The starting design is an 80-residue helical minibinder set against an isocitrate/isopropylmalate family dehydrogenase from Methanothermobacter sp.

The target sequence, possibly one domain of the protein: GSAPQIAGKNIANPTAMILTTTLMLKHLNKTQEAQKIQEALERTLLKGIMTPDLGGSASTMEMARAVKEELDNLDKN

The starting binder: MTTAEILTAMIIGGAKKTMEQAGLPITLENVDGYMDTFEEHVKLLLEDIYPESDPKYILIMRRLDRAQELLREEAKELAQ

Structure prediction before any mutation:
């Protein structure tokens, strides 16, 4: 089923927000940065850090912060 | 379309897709909740790409505000 009627709260899947950000960055000629964000998202999902609608237990912001952590790890290497 | 219009359309499209996939109606509460959360995500993801003084950062933030304005107008029309 769908998430509760508490839209925008920390239980909604942030994937569209993250992908929209990558589309905006690609339009602004930041393609490599957009690709790194997409890779970070993929790594986060592979670790199972995801919102309940995807089968996990993370809040919306917990998932987003995990993506940022993966992004930071990509920049260190 | 201008860059500003394209960015606004991308933001609106993502918001509507998210609400549709979640089975949530376009209401003031859902729009504001989504856009507040989205702004937090954008700031987090952009912090190492653009300084806050960069014209492109400012453009993106203005487009978030514009998209929210338009989505709120749609929510008000649907509530009538």
């Amino acid at each position: 089923g769908s998430a509760p009627q508490i839209a925008g709260k920390n239980i909604a899947n942030p994937t569209a927000m993250i992908l929209t950000t990558t589309l905006m960055l690609k339009h602004l000629n930041k393609t490599q940065e957009a690709q790194k964000i997409q890779e970070a998202l993929e790594r986060t999902l592979l670790k199972g850090i995801m919102t309940p609608d995807l089968g996990g237990s993370a809040s919306t912001m917990e998932m987003a912060r995990a993506v940022k952590e993966e992004l930071d790890n990509l920049d260190k290497n | 379309m201008t860059t500003a219009e394209i960015l606004t359309a991308m933001i609106i499209g993502g918001a509507k897709k998210t609400m549709e996939q979640a089975g949530l109606p376009i209401t003031l509460e859902n729009v504001d909740g989504y856009m507040d959360t989205f702004e937090e995500h954008v700031k987090l993801l952009l912090e190492d790409i653009y300084p806050e003084s960069d014209p492109k950062y400012i453009l993106i933030m203005r487009r978030l505000d514009r998209a929210q304005e338009l989505l709120r107008e749609e929510a008000k029309e649907l509530a009538q």

The binder's second helix lies along a largely hydrophobic surface that includes target Met17, Ile18, Thr21 and Ala64. Its first and third helices cover target Met24, His27 and Leu28, and a loop reaches target Lys30 and Lys68. All structures, and all verdicts of stronger, weaker or unchanged binding, come from computation rather than measurement. Each binder mutant is built on and compared with the reference, the best design so far, and its mutations are kept only if it becomes the new reference.

What does Leu45→Glu/Tyr50→Glu do?

It is predicted to impair binding severely. Leu45 sits against target Ile18, Thr21 and Ile37, and Tyr50 against target Leu25 and Lys30, whereas the mutant cannot be placed reliably. Burying a carboxylate among nonpolar side chains is a likely cost.

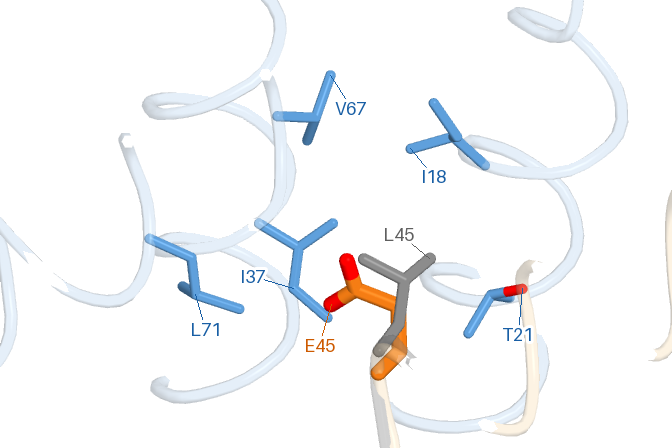
Leu45→Glu, overlaid on the reference pose near target Ile18, Thr21 and Ile37, with the old side chain gray, the new one orange and target residues blue. Here and below, any dashes link polar atoms that lie close in one sampled model; only those that persist from model to model count as bonds in the text.

How does Glu40→Leu/Lys56→Tyr fare?

Computed binding is about the same. Position 40 loses its contact with target Met61, while tyrosine takes over the lysine's contact with target Leu28. A ring can plausibly serve there as well as lysine's hydrocarbon stem.

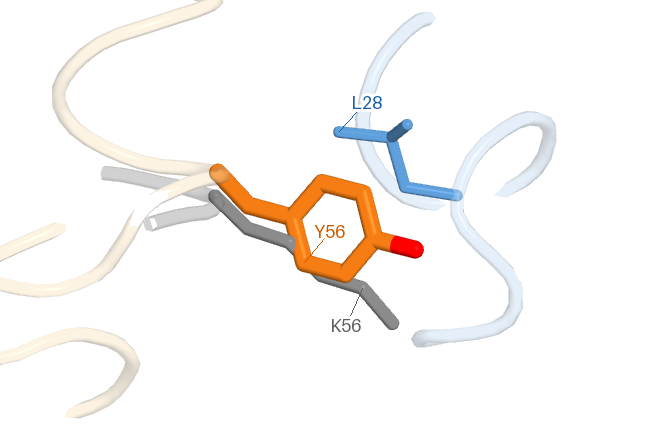
Lys56→Tyr beside target Leu28.

What about Gly23→Pro/Asp48→Gln/Lys56→His?

This mutant comes out far behind in the prediction. Gln48 touches target Lys68 and Leu71 but gives up the salt bridge to that lysine. His56 still meets target Leu28, and position 23 remains without a steady partner. The binder shifts and sheds other contacts, perhaps through the lost charge pair or a loop constrained by proline.

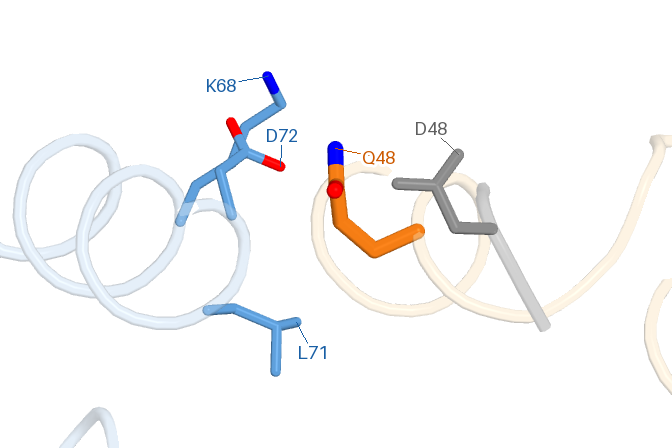
Asp48→Gln with target Lys68, Leu71 and Asp72.

What follows from Leu7→Tyr/Glu47→Leu?

Computed binding goes down sharply. Tyr7 keeps the contact with target Met24, reaches His27 and hydrogen-bonds to the Leu23 backbone. However, binder Met10 and Ile11 lose target Met24, and binder Ile6 loses target His27, suggesting that the ring displaces its neighbors. Leu47 also retains little of the contact with target Lys68.

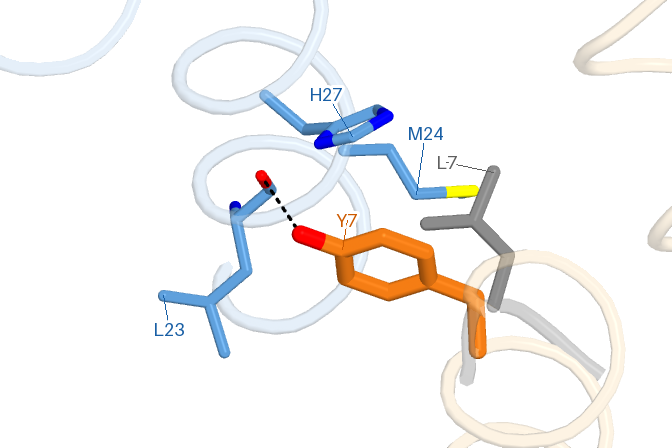
Leu7→Tyr by target Leu23, Met24 and His27, with the old binder overlaid on the new pose.

Where does Phe38→Tyr/Glu40→Thr/Ile60→Tyr land?

It falls far behind in the prediction. Positions 38 and 40 keep their partners, target Met17, Thr20 and Met61, while Tyr60 holds target Met24 but loses Leu28. These small differences hardly explain the drop, though added bulk or a buried hydroxyl might.

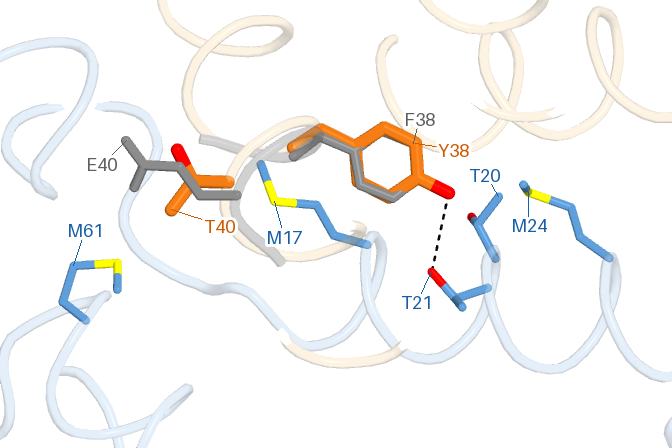
Phe38→Tyr/Glu40→Thr near target Met17, Thr20 and Met61.

Does Gln21→Glu/Ile49→Val change anything?

The prediction stays roughly level. Position 21 has no steady contact either way. The shorter Val49 loses target Leu25 but keeps Lys30 and Glu33, so isoleucine's extra reach seems dispensable.

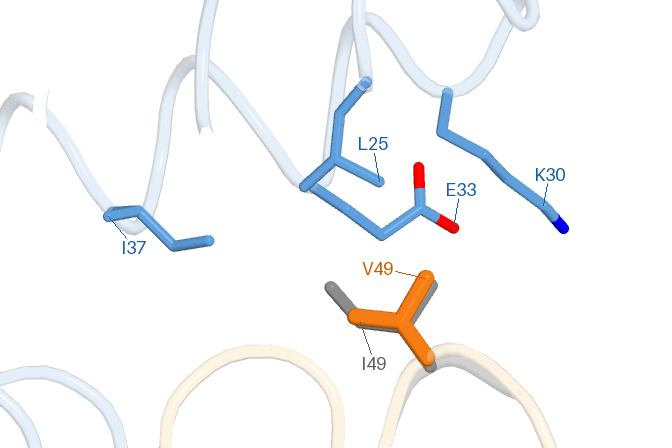
Ile49→Val near target Leu25, Lys30 and Glu33.

What happens with Glu20→Lys/Pro25→Asp/Tyr34→Val?

Computed binding goes up substantially, and this mutant becomes the reference. Where Tyr34 rests on target Met17, valine only grazes it and target Ile6. Meanwhile, binder Lys17 and Thr18 gain contacts with target Ala16 and Met17. Positions 20 and 25 have no steady partners before or after. Removing the ring may let the first helix settle closer, but no single mutation can be credited.

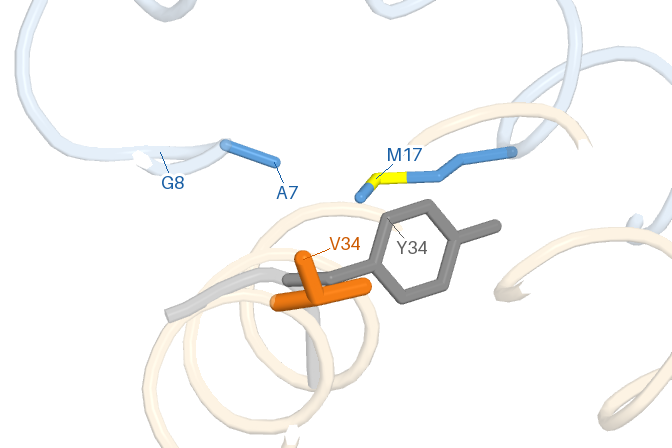
Tyr34→Val with target Ala7, Gly8 and Met17.

How does Asn30→Thr/Gly33→Ser compare?

Predicted binding is essentially unchanged. Both old residues skim target Ile6, and their replacements skim target Gln5 and Lys9, respectively. Small polar groups appear acceptable at this edge.

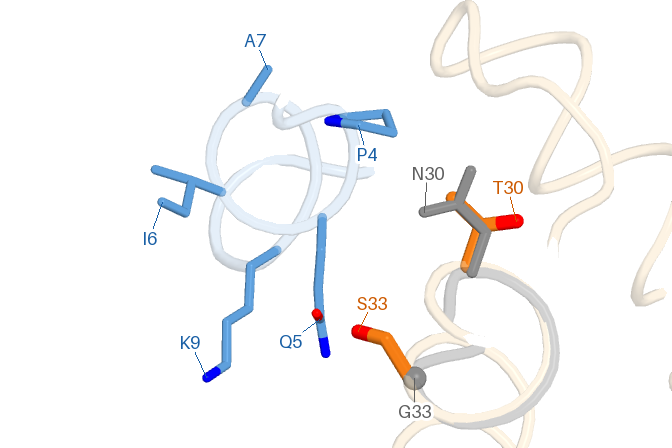
Asn30→Thr/Gly33→Ser by target Gln5, Ile6 and Lys9.

What comes of Val34→Lys/Leu45→Trp/Ile49→Leu?

The combination is predicted to impair binding greatly. Trp45 keeps target Ile18 but exchanges Thr21 and Ile37 for Met17. Leu49 retains only target Glu33, and Lys34, like valine, makes only faint contact. The binder shifts, as might be expected if tryptophan is too large for leucine's pocket.

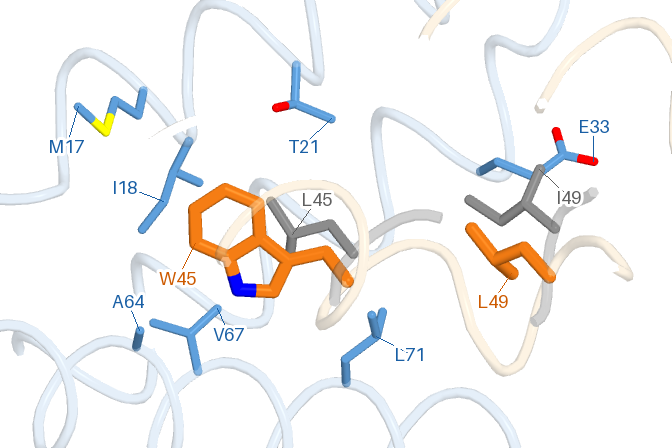
Leu45→Trp/Ile49→Leu with target Met17, Ile18, Thr21 and Glu33.

And Gln21→Lys/Phe38→Ile?

Computed binding goes down steeply. Lys21 loses glutamine's light contact with target Asn13 and Ala16, and Ile38 keeps target Met17 but misses Thr20. Binder Lys17, Thr18 and Thr37 also lose their contacts with target Ala16 or Met17. The broad phenyl ring may support this whole patch.

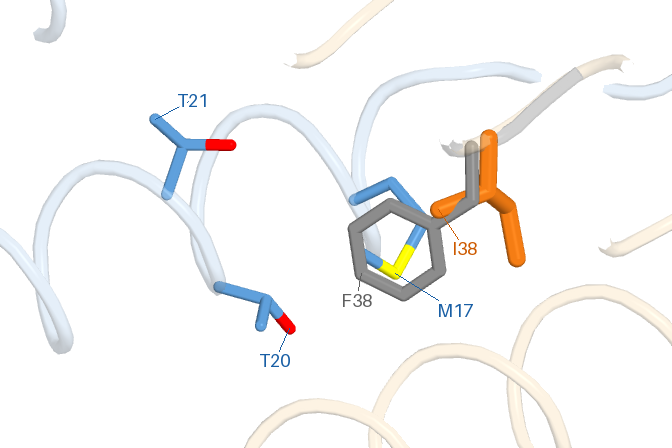
Phe38→Ile beside target Met17, Thr20 and Thr21.

What is the effect of Gln21→Met/Ile60→Val?

The prediction is close to a tie. Met21 makes firmer contact with target Asn13, while Val60 keeps target Met24 and loses Leu28. The gain and loss may cancel, or both may be minor.

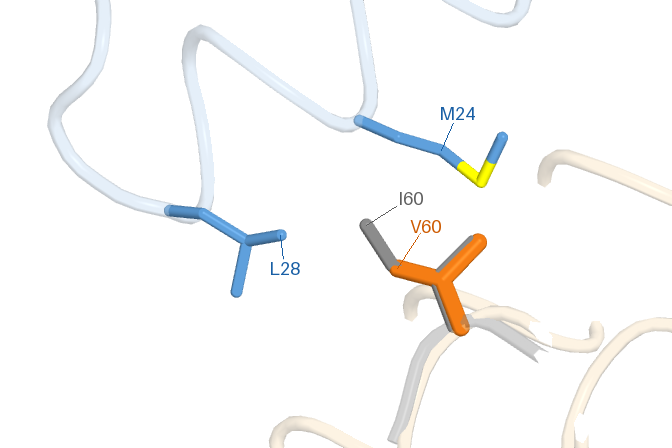
Ile60→Val with target Met24 and Leu28.

How does Asp25→Pro/His41→Ile turn out?

It comes out ahead in the prediction and becomes the reference. His41 contacts target Pro14, Met17 and Ala64, and isoleucine trades the first of these for Met61. Binder Glu40 and Leu24 also pick up target Met61 and Lys9, respectively. A nonpolar side chain plausibly suits the two methionines better, although the restored Pro25, with no steady contact itself, could help by shaping its loop.

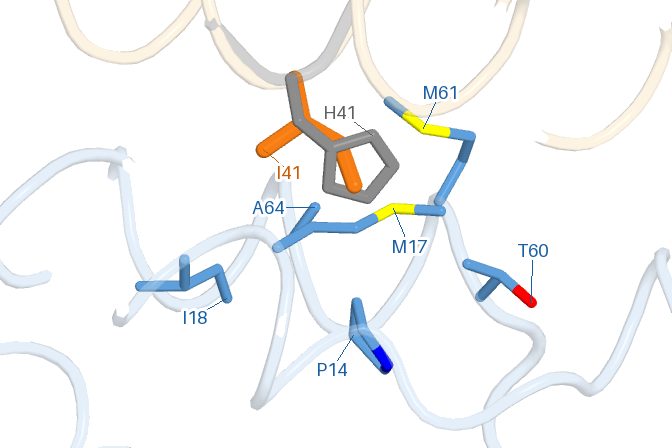
His41→Ile among target Pro14, Met17, Met61 and Ala64.

What does Thr18→Tyr/Ile41→Trp/Leu44→Tyr bring?

Computed binding goes down by a wide margin. Tyr18 adds target Ala12 and Asn13 to its Met17 contact, but Trp41 leaves both target methionines for Pro14 and Thr60. Whereas Leu44 lies against target Ala64, Arg65 and Lys68, tyrosine merely brushes the lysine. This face of the second helix probably lacks room for both rings.

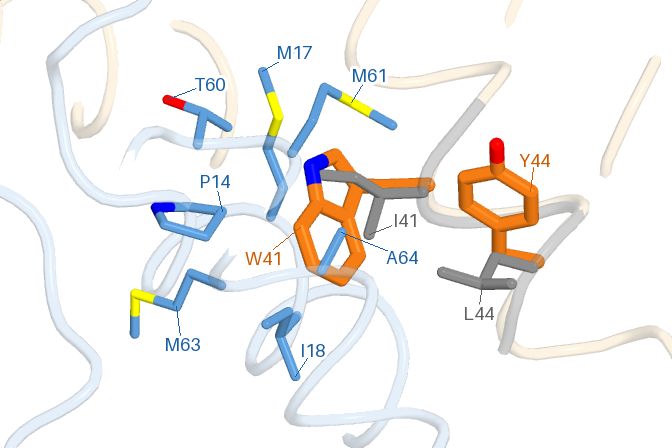
Ile41→Trp/Leu44→Tyr near target Pro14, Met17, Thr60, Met61 and Ala64.

Does Ile11→Val/Glu47→Asp/Ile49→Asn make a difference?

Predicted binding holds about steady. Val11 still meets target Met24, Asp47 loses the reference's salt bridge to target Lys68, and Asn49 keeps only target Glu33. Neither that bridge nor a hydrophobic residue at 49 appears essential.

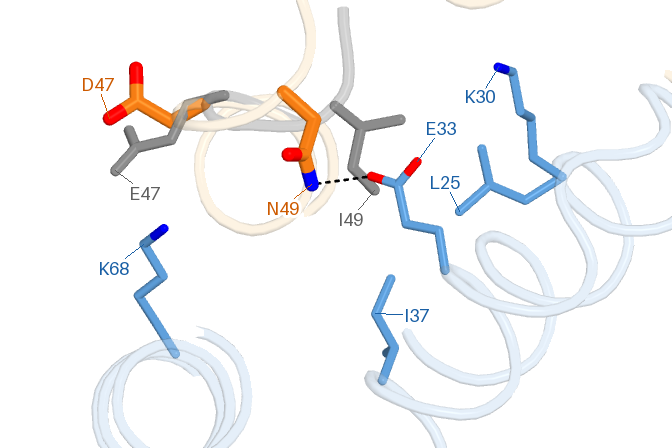
Glu47→Asp/Ile49→Asn with target Leu25, Lys30, Glu33 and Lys68.

Where does Ala4→Lys/Met10→Trp stand?

It is roughly even with the reference in the prediction. Position 4 stays out of steady contact. Trp10 keeps target Leu23 and Met24 and adds His27, to which binder Thr3 now hydrogen-bonds. The ring seems to fit without a clear benefit.

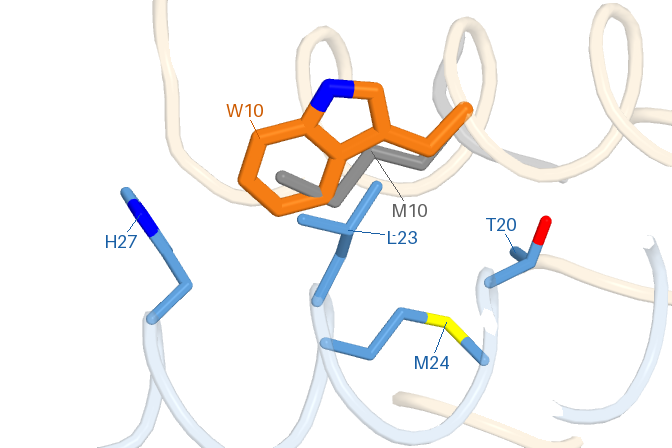
Met10→Trp beside target Leu23, Met24 and His27.

What about Met10→Trp/Glu47→Val?

Again, computed binding scarcely moves. The added contacts with target His27 recur, while Val47 gives up the salt bridge and only grazes target Lys68. This supports the view that both positions are tolerant.

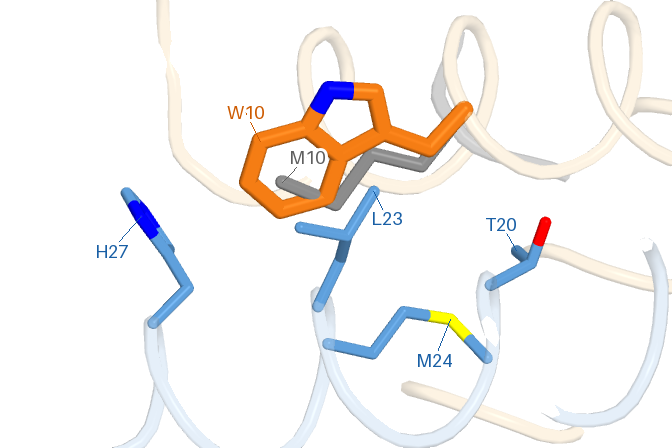
Met10→Trp with target Thr20, Leu23, Met24 and His27.

What results from Gly14→Leu/Gly33→Leu?

The pair is predicted to impair binding heavily. The glycines lie in light contact with target Ala16, Thr20 and Lys9. Leu14 presses against target Ala16 and Met17, and Leu33 against target Gly8, but the binder shifts and its first helix loses contacts with target Met24 and His27. The new side chains may act as wedges.

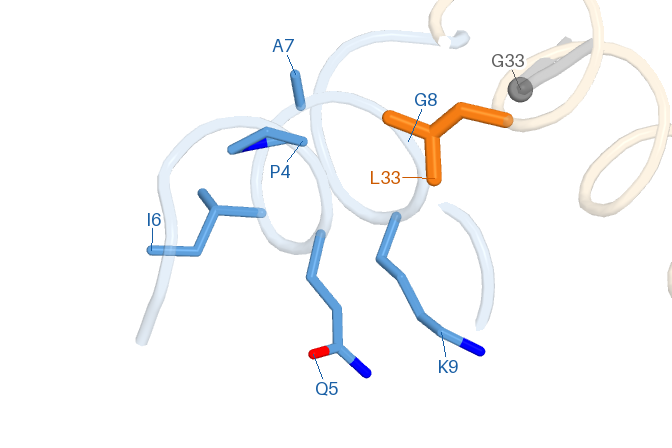
Gly33→Leu along the target stretch from Pro4 to Lys9.

How does Thr3→Ile/Glu40→Ser/Glu47→Tyr do?

The prediction shows no clear change. Ile3 extends from target His27 to Leu28, Ser40 keeps target Met61, and Tyr47 replaces the salt bridge to target Lys68 with a glancing contact. These positions seem to accept varied chemistry.

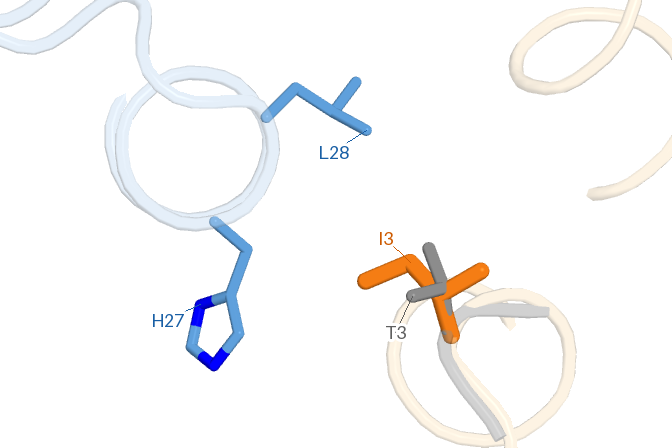
Thr3→Ile near target His27 and Leu28.

Which design ranks highest overall?

It is the one carrying Glu20→Lys/Tyr34→Val/His41→Ile relative to the start, with proline back at 25. It comes out far ahead of the starting design in the prediction, and its interface is modelled with confidence.

Its sequence: MTTAEILTAMIIGGAKKTMKQAGLPITLENVDGVMDTFEEIVKLLLEDIYPESDPKYILIMRRLDRAQELLREEAKELAQ

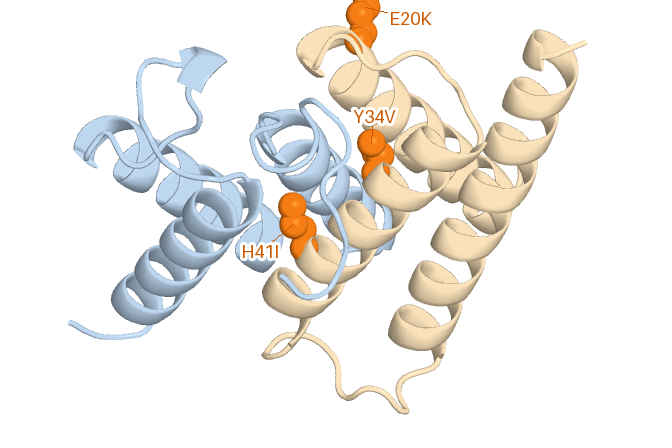
The whole complex, with the target pale blue, the binder pale orange and Glu20→Lys/Tyr34→Val/His41→Ile as orange spheres.

What does this target want from a binder?

The predictions favor a closely fitted hydrophobic face, though lessons about single positions are inferred from grouped mutations. On the binder's second helix, they favor an aromatic Phe38 against target Met17 and Thr20, and medium aliphatic side chains beyond it: Ile41 by target Met17 and Met61, Leu44 by target Ala64, and Leu45 among target Ile18, Thr21 and Ile37. Nonpolar binder residues at 7, 10, 11 and 60 cover target Met24, and binder Asp48 pairs with target Lys68. Small residues at 14, 33 and 34 seem to allow a close approach, while 3, 40, 47 and 49 tolerate variety.

The predictions disfavor charge at 45, large rings at 7, 41, 44 and 45, and leucines in place of the glycines at 14 and 33. Extra bulk is tolerated at 10, but a new contact appears to be a poor trade when it pulls neighboring residues off target Met17 or Met24.